A surface that mixes exposed hydrocarbon with charged side chains poses a chemical problem: a binder must cover the nonpolar patches without stranding the polar groups beside them. The site studied here, on a bacterial STAS/SEC14 domain-containing protein, was of this kind, with an aromatic-rich strand lying between helices that carried both acidic and basic residues.

The target sequence was MGITYTFEQGFLWYRMSGHQNVEETRAGFEAAFQDPAFRPGLPVLIDARDTPGRRSASDLASLAAFFGAHRHVLGRRFALLISEKNPSPGKYSRVLVPQSDRYKVRFFVFYEPEAAIEWLTSPEATD

The starting design, a 65-residue minibinder, was MEEVRFEDLPPELREKVKKYAQKELPAVVRKHKIEKVIFDPELNAINIVIDKVGENQVPLSEVLQ

In silico complex, binder last:
């Protein structure tokens, strides 16, 4: 399974590597919900820097739908972390960020973990 | 899609983009500059490019409110 997770100071960090189909992706994200350290309301960092970077618009929409459907278990902030070497970084934002209004959550795309973490844990941000 | 450097935006739009980014990503914009905006007329939206941090598309209706 190419999805692992850690519980950080105030957020949940998923790390994705390799290719996963839809079922593997869902199962990998859901594994954290069964962990004794899991607490409701954690904002999420989805670290996809080590994936092939060729996700379809349909796959990205499915990701947004999954996290939107779990907004009452997880927090309302979802940072997608991708490699800046990705050939079409705007495509991720073009698909993911408009889903924010649909699911009443916020998706933003980042290249660097420090910026994403600052956004996810900022005391100045409102959820 | 048309790219416009942040400093070349019309002043009214530049201020609205800055306020949107300050509201949504305050910690990020304190440390990083908005580099440019990319217009997406098909979706009536803009991509806000923040130097070395990321690129995020937002509907113009959210920016202009």
């Amino acid at each position: 399974m190419g999805i692992t997770y850690t519980f950080e100071q105030g957020f949940l960090w998923y790390r994705m590597s390799g290719h996963q189909n839809v079922e593997e992706t869902r199962a990998g994200f859901e594994a954290a919900f069964q962990d004794p350290a899991f607490r409701p309301g954690l904002p999420v960092l989805i670290d996809a820097r080590d994936t092939p970077g060729r996700r379809s618009a349909s796959d990205l929409a499915s990701l947004a739908a999954f996290f939107g459907a779990h907004r009452h278990v997880l927090g309302r902030r979802f940072a997608l972390l991708i490699s800046e070497k990705n050939p079409s970084p705007g495509k991720y934002s073009r698909v993911l960020v408009p889903q924010s209004d649909r699911y009443k959550v916020r998706f933003f795309v980042f290249y660097e973990p420090e910026a994403a973490i600052e956004w996810l844990t900022s005391p100045e941000a409102t959820d | 899609m048309e790219e416009v450097r942040f400093e070349d935006l019309p002043p009214e739009l530049r201020e609205k983009v800055k306020k949107y980014a300050q509201k949504e990503l305050p910690a990020v914009v304190r440390k990083h500059k908005i580099e440019k905006v990319i217009f997406d007329p098909e979706l009536n939206a803009i991509n806000i490019v923040i130097d070395k941090v990321g690129e995020n598309q937002v509907p113009l209706s959210e920016v202009l409110q």

All structures and outcomes were computed rather than measured, so the predicted effects on binding may be mistaken. Each trial was compared with the reference, the best design up to that point. Below, residues numbered up to 65 belong to the binder, and all higher numbers to the target.

The first trial made the substitution E24L in the binder's first helix, where the glutamate formed a salt bridge with the target's R106, packed against F108 and made a backbone hydrogen bond to W119. The variant ranked higher and became the reference. Leucine kept only the contact with F108. A nonpolar side chain may have suited that ring well enough to offset the lost polar interactions, which are often worth little when exposed to water.

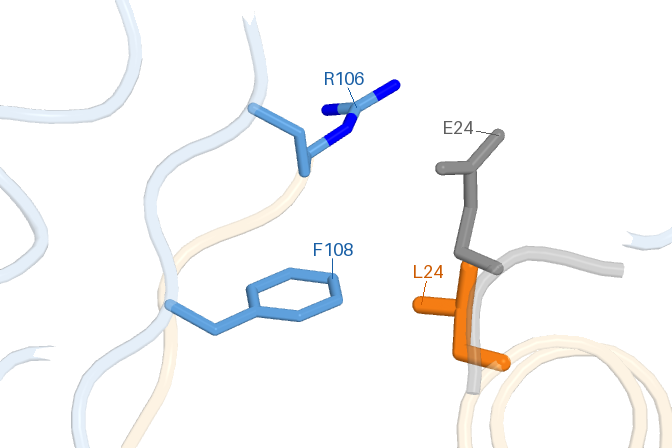
E24L beside the target's R106 and F108, with the old side chain in gray, the new one in orange and target residues in blue. The close-ups each come from a single predicted structure, whose polar contacts are dashed; the text follows the consensus of the predictions, so the two can differ.

Trial 2 introduced K23N at the adjacent helical position, whose lysine only grazed the target's D127. The ranking was essentially unchanged, and lysine was retained. Asparagine brushed T126 instead, suggesting that neither side chain contributed much at this margin of the site.

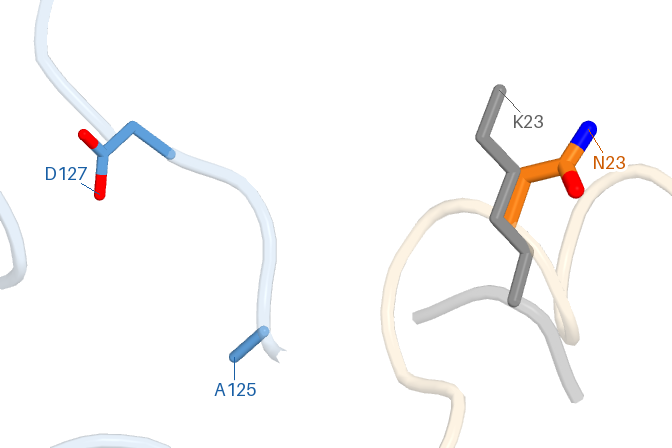
K23N with the target's A125 and D127.

Trial 3 combined L25Y+E35D+Q57G. L25, in the loop after the first helix, lay against the target's F110 and W119, while E35 in the second strand had no persistent partner. Q57, in the fourth strand, packed against S93 and R94 and made a backbone hydrogen bond to S93. This design ranked lower. Tyrosine sat against F108 and W119, D35 remained out of contact, and glycine kept only the hydrogen bond. Binder E55 gained hydrogen bonds to V109 and Y111, but L24 left F108 and N56 lost its bond to V109. The cost could not be assigned to any one substitution.

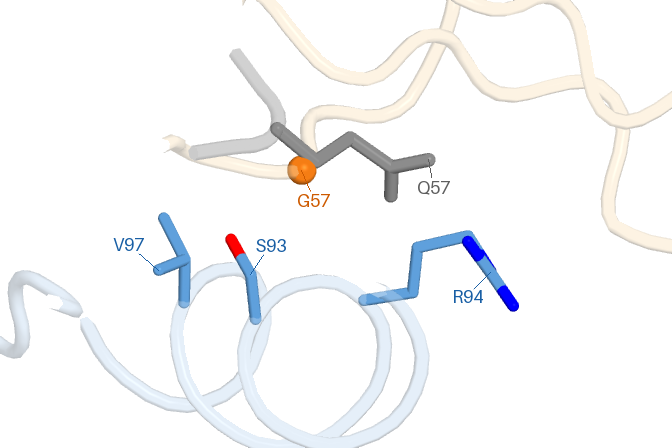
Q57G with the target's S93, R94 and V97.

Trial 4 applied L25Y+Q57G alone, replacing the same leucine on F110 and W119 and the same glutamine on S93 and R94. It too ranked below the reference, so E35D was not needed for a decline. Y25 packed only against F108, and G57 scarcely reached the target. Binder V28 settled onto F110 and W119, but L24 again lost F108, possibly displaced by the tyrosine.

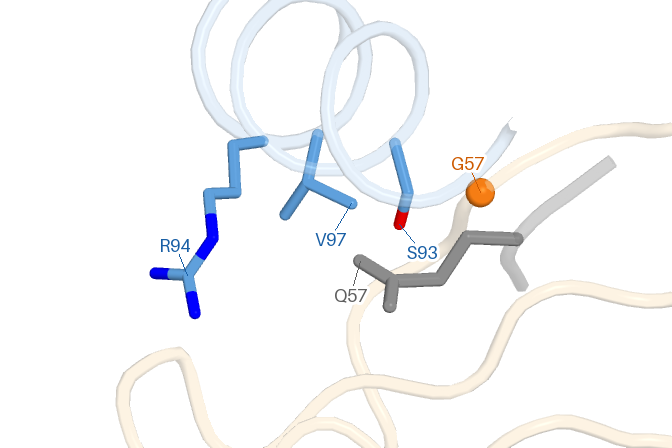
Q57G and the target residues S93, R94 and V97.

In trial 5, L24Y+V53R+E55Q altered the leucine on the target's F108 and two residues of the fourth strand: V53, paired backbone to backbone with Y111, and E55, which rested against G90. The design ranked far lower, and no reliable binding pose emerged. Bulk at 24, a long cation at 53 or the loss of charge at 55 could each have been responsible.

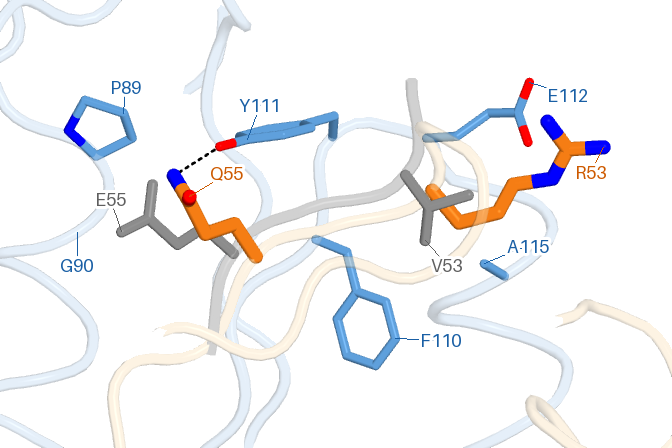
V53R and E55Q with the target's P89, G90, F110, Y111, E112 and A115.

Trial 6 paired K23R+L25Y, exchanging the lysine near the target's D127 and the leucine on F110 and W119. The pair ranked lower. Arginine just reached T126, and tyrosine again took F108 in place of F110 while keeping W119. Elsewhere, binder E42 lost its salt bridge to R94 and N56 its packing on V109, hinting at a shift across the interface.

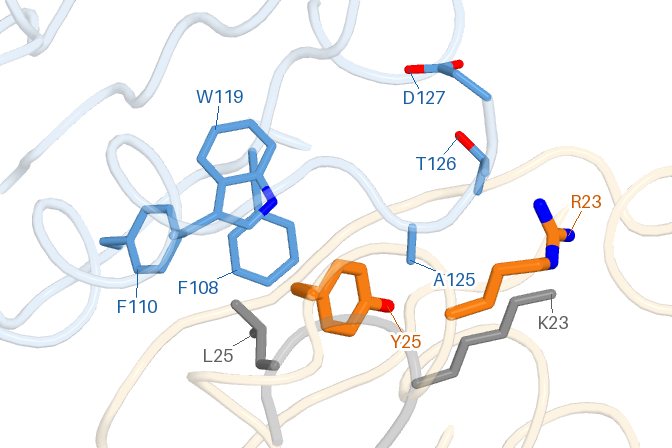
L25Y and K23R with the target's F108, F110, W119, A125, T126 and D127.

Trial 7 tested K23R by itself, at the lysine that skimmed D127. The variant ranked level with the reference and was not kept. Arginine made only slight contact with T126. This neutrality pointed to L25Y as the likely liability in the preceding trial.

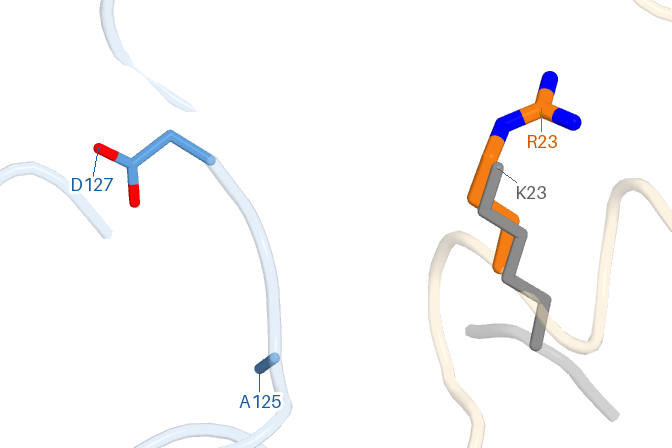
K23R with the target's A125 and D127.

Trial 8, K23R+N47V, changed that lysine together with an asparagine in the third strand that lightly touched the target's G90. The result ranked far lower. R23 grazed A125, and V47 found no lasting partner. The fourth strand rearranged its contacts, with E55 taking over from N56 at V109. Since K23R alone had been neutral, N47V was the probable cause in this background, although the contacts did not explain so large a fall.

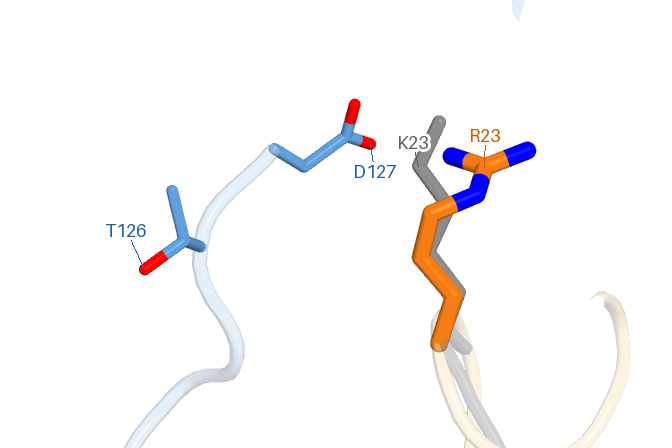
K23R with the target's T126 and D127, the old binder laid onto the new pose.

Trial 9 made L24E+N47V+Q57G, replacing the leucine on the target's F108, the asparagine near G90 and the glutamine on S93 and R94. The combination ranked higher, and all three substitutions were carried forward. The restored E24 regained its interactions with R106 and W119, whereas V47 and G57 made only glancing contacts. Binder I38 now packed against P89, and E55 replaced N56 in bonding to the V109 backbone. Both N47V and Q57G had appeared in lower-ranking designs, so their value seemed to depend on context. Removing the glutamine side chain may have made room for an arrangement that accommodated valine, but no substitution could be credited individually.

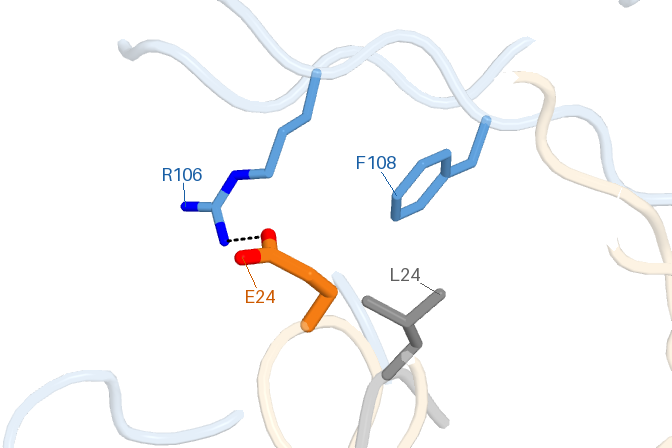
L24E with the target's R106 and F108.

Trial 10 reversed a charge with E55R. The glutamate was by then packed against the target's V109, paired with its backbone and hydrogen-bonded to Y111. The reversal ranked lower. Arginine preserved those interactions and added packing on P89, but binder I38 lost P89, V53 lost F110 and K31 no longer packed against E118. The longer, positive side chain probably fitted at its neighbours' expense.

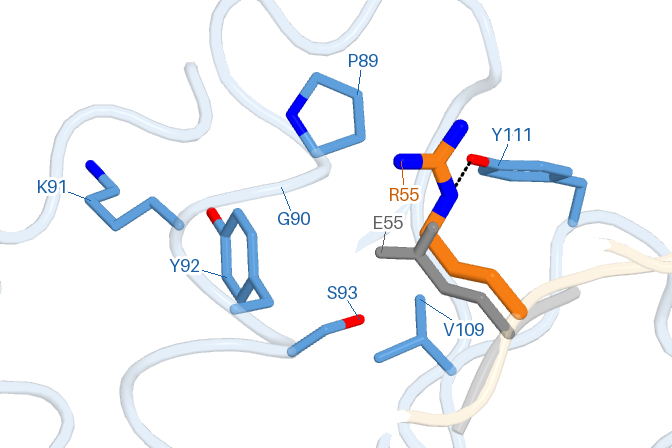
E55R with the target's P89, G90, K91, Y92, S93, V109 and Y111.

Trial 11, L25R+E55G, replaced the leucine, now lying on the target's F108 and W119, and the glutamate that held V109 and Y111. This variant ranked far lower and could not be placed on the target with confidence. Either change was a plausible cause, since one put a charge against aromatic rings and the other left a flexible glycine in a pairing strand.

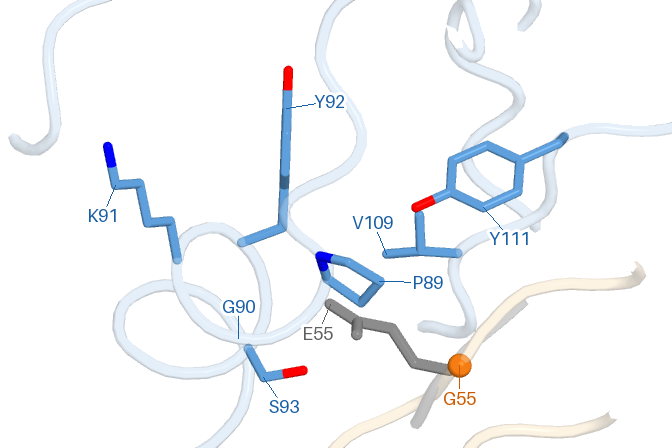
E55G with the target's P89, G90, K91, Y92, S93, V109 and Y111.

Trial 12 combined K23R+P59M, at the lysine near the target's D127 and a fourth-strand proline that packed against V97. Ranking higher, this design became the reference. R23 had no sustained contact, while methionine extended across both V97 and D101, and binder V47 came to rest on G90. Given the earlier neutrality of K23R, the gain probably came from methionine, whose flexible nonpolar chain could cover more of the target helix, though it was not tested alone.

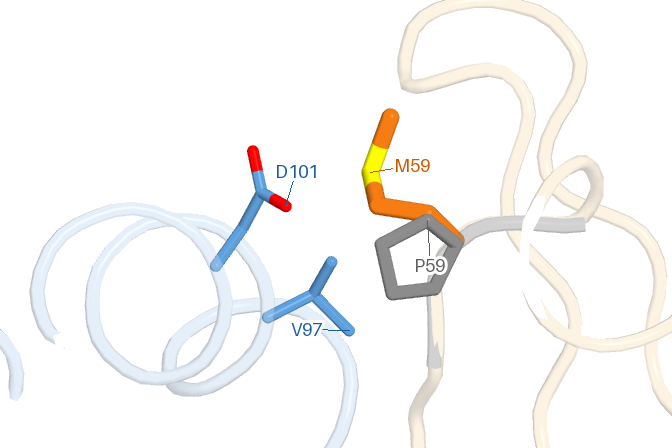
P59M with the target's V97 and D101.

In trial 13, K52H changed a loop lysine that lay at the edge of contact with the target's Y111 and E112. The ranking hardly moved, and the reference stood. Histidine merely brushed Y111, consistent with a peripheral position whose charge mattered little.

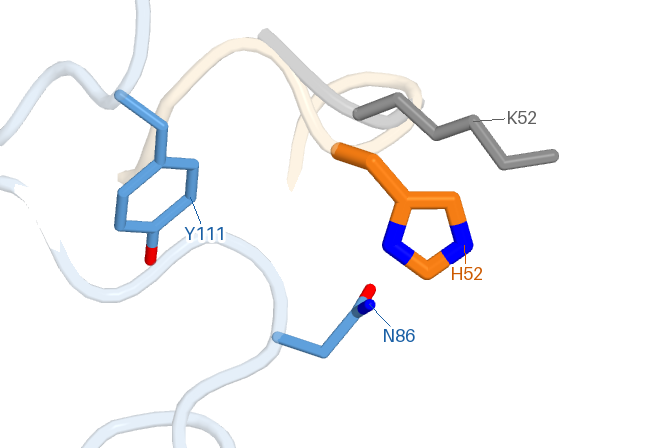
K52H with the target's N86 and Y111.

Trial 14 introduced E55R+V58S. In this reference, E55 packed against the target's P89, S93 and V109 and hydrogen-bonded to S93, Y111 and the backbones of G90 and V109, whereas V58 only grazed V97. The pair ranked far lower. Arginine retained just the bonds to V109 and Y111, serine stayed marginal, and I38 and V47 lost their packing on P89 and G90. Unlike glutamate, arginine cannot accept hydrogen bonds through its side chain, which may explain the broken network. Serine may also have weakened the strand.

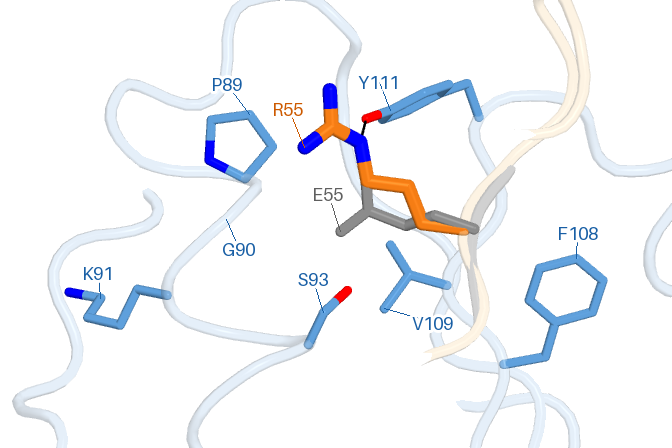
E55R with the target's P89, G90, K91, S93, F108, V109 and Y111.

Trial 15, D40L+L43E, exchanged acidic and nonpolar character between two binder residues that packed against the target's R94, with D40 also forming a salt bridge to it. The design ranked about the same and was set aside. Both new residues packed against R94, and E43 also reached V97, but neither formed a salt bridge. That ion pair was apparently dispensable, or its loss was balanced by the new packing.

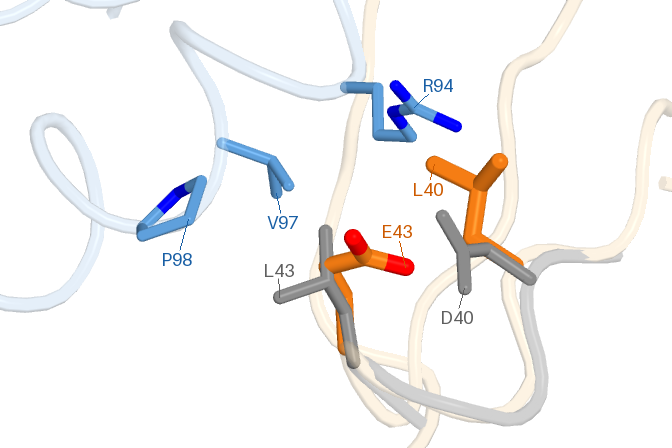
L43E and D40L with the target's R94, V97 and P98.

Trial 16 made L25Y+P26A, replacing the leucine on the target's F108 and W119 and the following proline, which began the second helix and had no stable target contact. The variant ranked higher and was adopted. Tyrosine kept both aromatic partners, and alanine remained out of contact. Binder Y20 gained a hydrogen bond to R106, V28 packed against W119 and I50 against F108, although E24 lost its packing on F108 and E55 its packing on V109. Every earlier design with Y25 had ranked lower, but each had contained L24 and P26. Removing the rigid proline may have let the ring settle, though the intervening substitutions could equally have mattered.

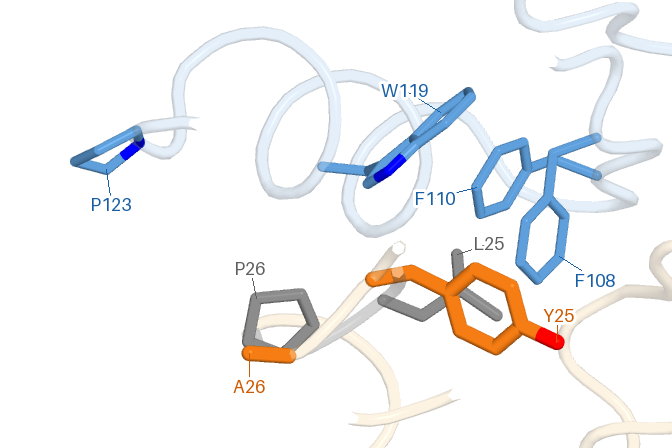
L25Y and P26A with the target's F108, F110, W119 and P123.

Trial 17 combined I38A+I50D+M59W, at three nonpolar residues that packed against the target's P89, its F108, and its V97 and D101, respectively. The design ranked far lower. Alanine lost contact and aspartate only skimmed Y111, while tryptophan kept the methionine's partners and added P98. The Y20 bond to R106 and the packing of Y25 on W119 and A45 on V97 also disappeared. Shrinking one hydrophobic residue and charging another probably undermined the packing, although tryptophan's own effect remained unresolved.

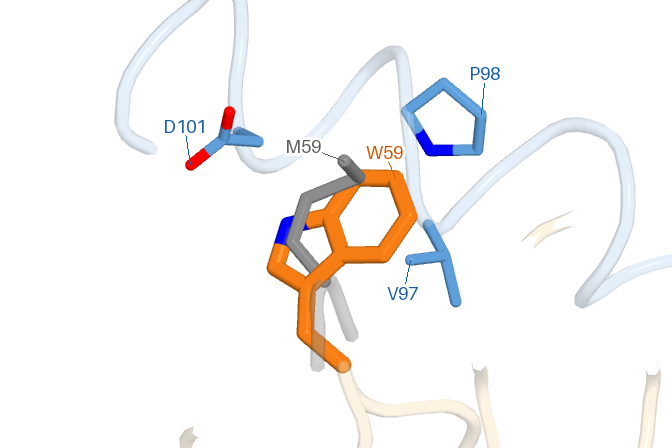
M59W with the target's V97, P98 and D101.

The best design overall was therefore that of trial 16, which differed from the start by K23R+L25Y+P26A+N47V+Q57G+P59M. It ranked far higher than the starting design, and its interface was predicted with confidence.

Its sequence was MEEVRFEDLPPELREKVKKYAQREYAAVVRKHKIEKVIFDPELNAIVIVIDKVGENGVMLSEVLQ

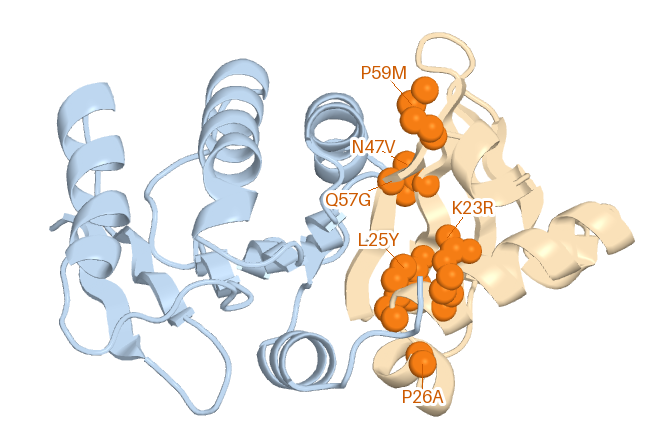
The final complex, with the target in pale blue, the binder in pale orange and side chains that differ from the start as orange spheres.

Taken together, the predictions favored a binder that paired its fourth strand with the target's backbone, through V53 at Y111 and E55 at V109, and surrounded that pairing with nonpolar contacts. Binder Y25, V28, I50 and V53 covered the aromatic patch of F108, F110 and W119, with tyrosine at 25 favored only in the later background that included A26. I38 and V47 covered P89 and G90, valine being favored only in company with E24 and G57, and A45 and a flexible M59 covered V97. Position 55 was best served by glutamate, which bonded to G90, S93 and Y111. Around the rim, complementary charges placed E24 against R76 and R106, E62 against R106, D40 against R94 and K31 against E118, although the salt bridges at 24 and 40 could each be given up without a fall in rank when tested. Positions 23 and 52 tolerated the polar replacements tried.

The predictions disfavored arginine at 55 most directly. On the weaker evidence of combined substitutions, they also argued against glycine or glutamine there, charge at 25, 50 or 53, and a truncated side chain at 38. They favored nonpolar cover for the target's rings and an intact hydrogen-bond network around binder E55, with each substitution judged alongside its neighbours.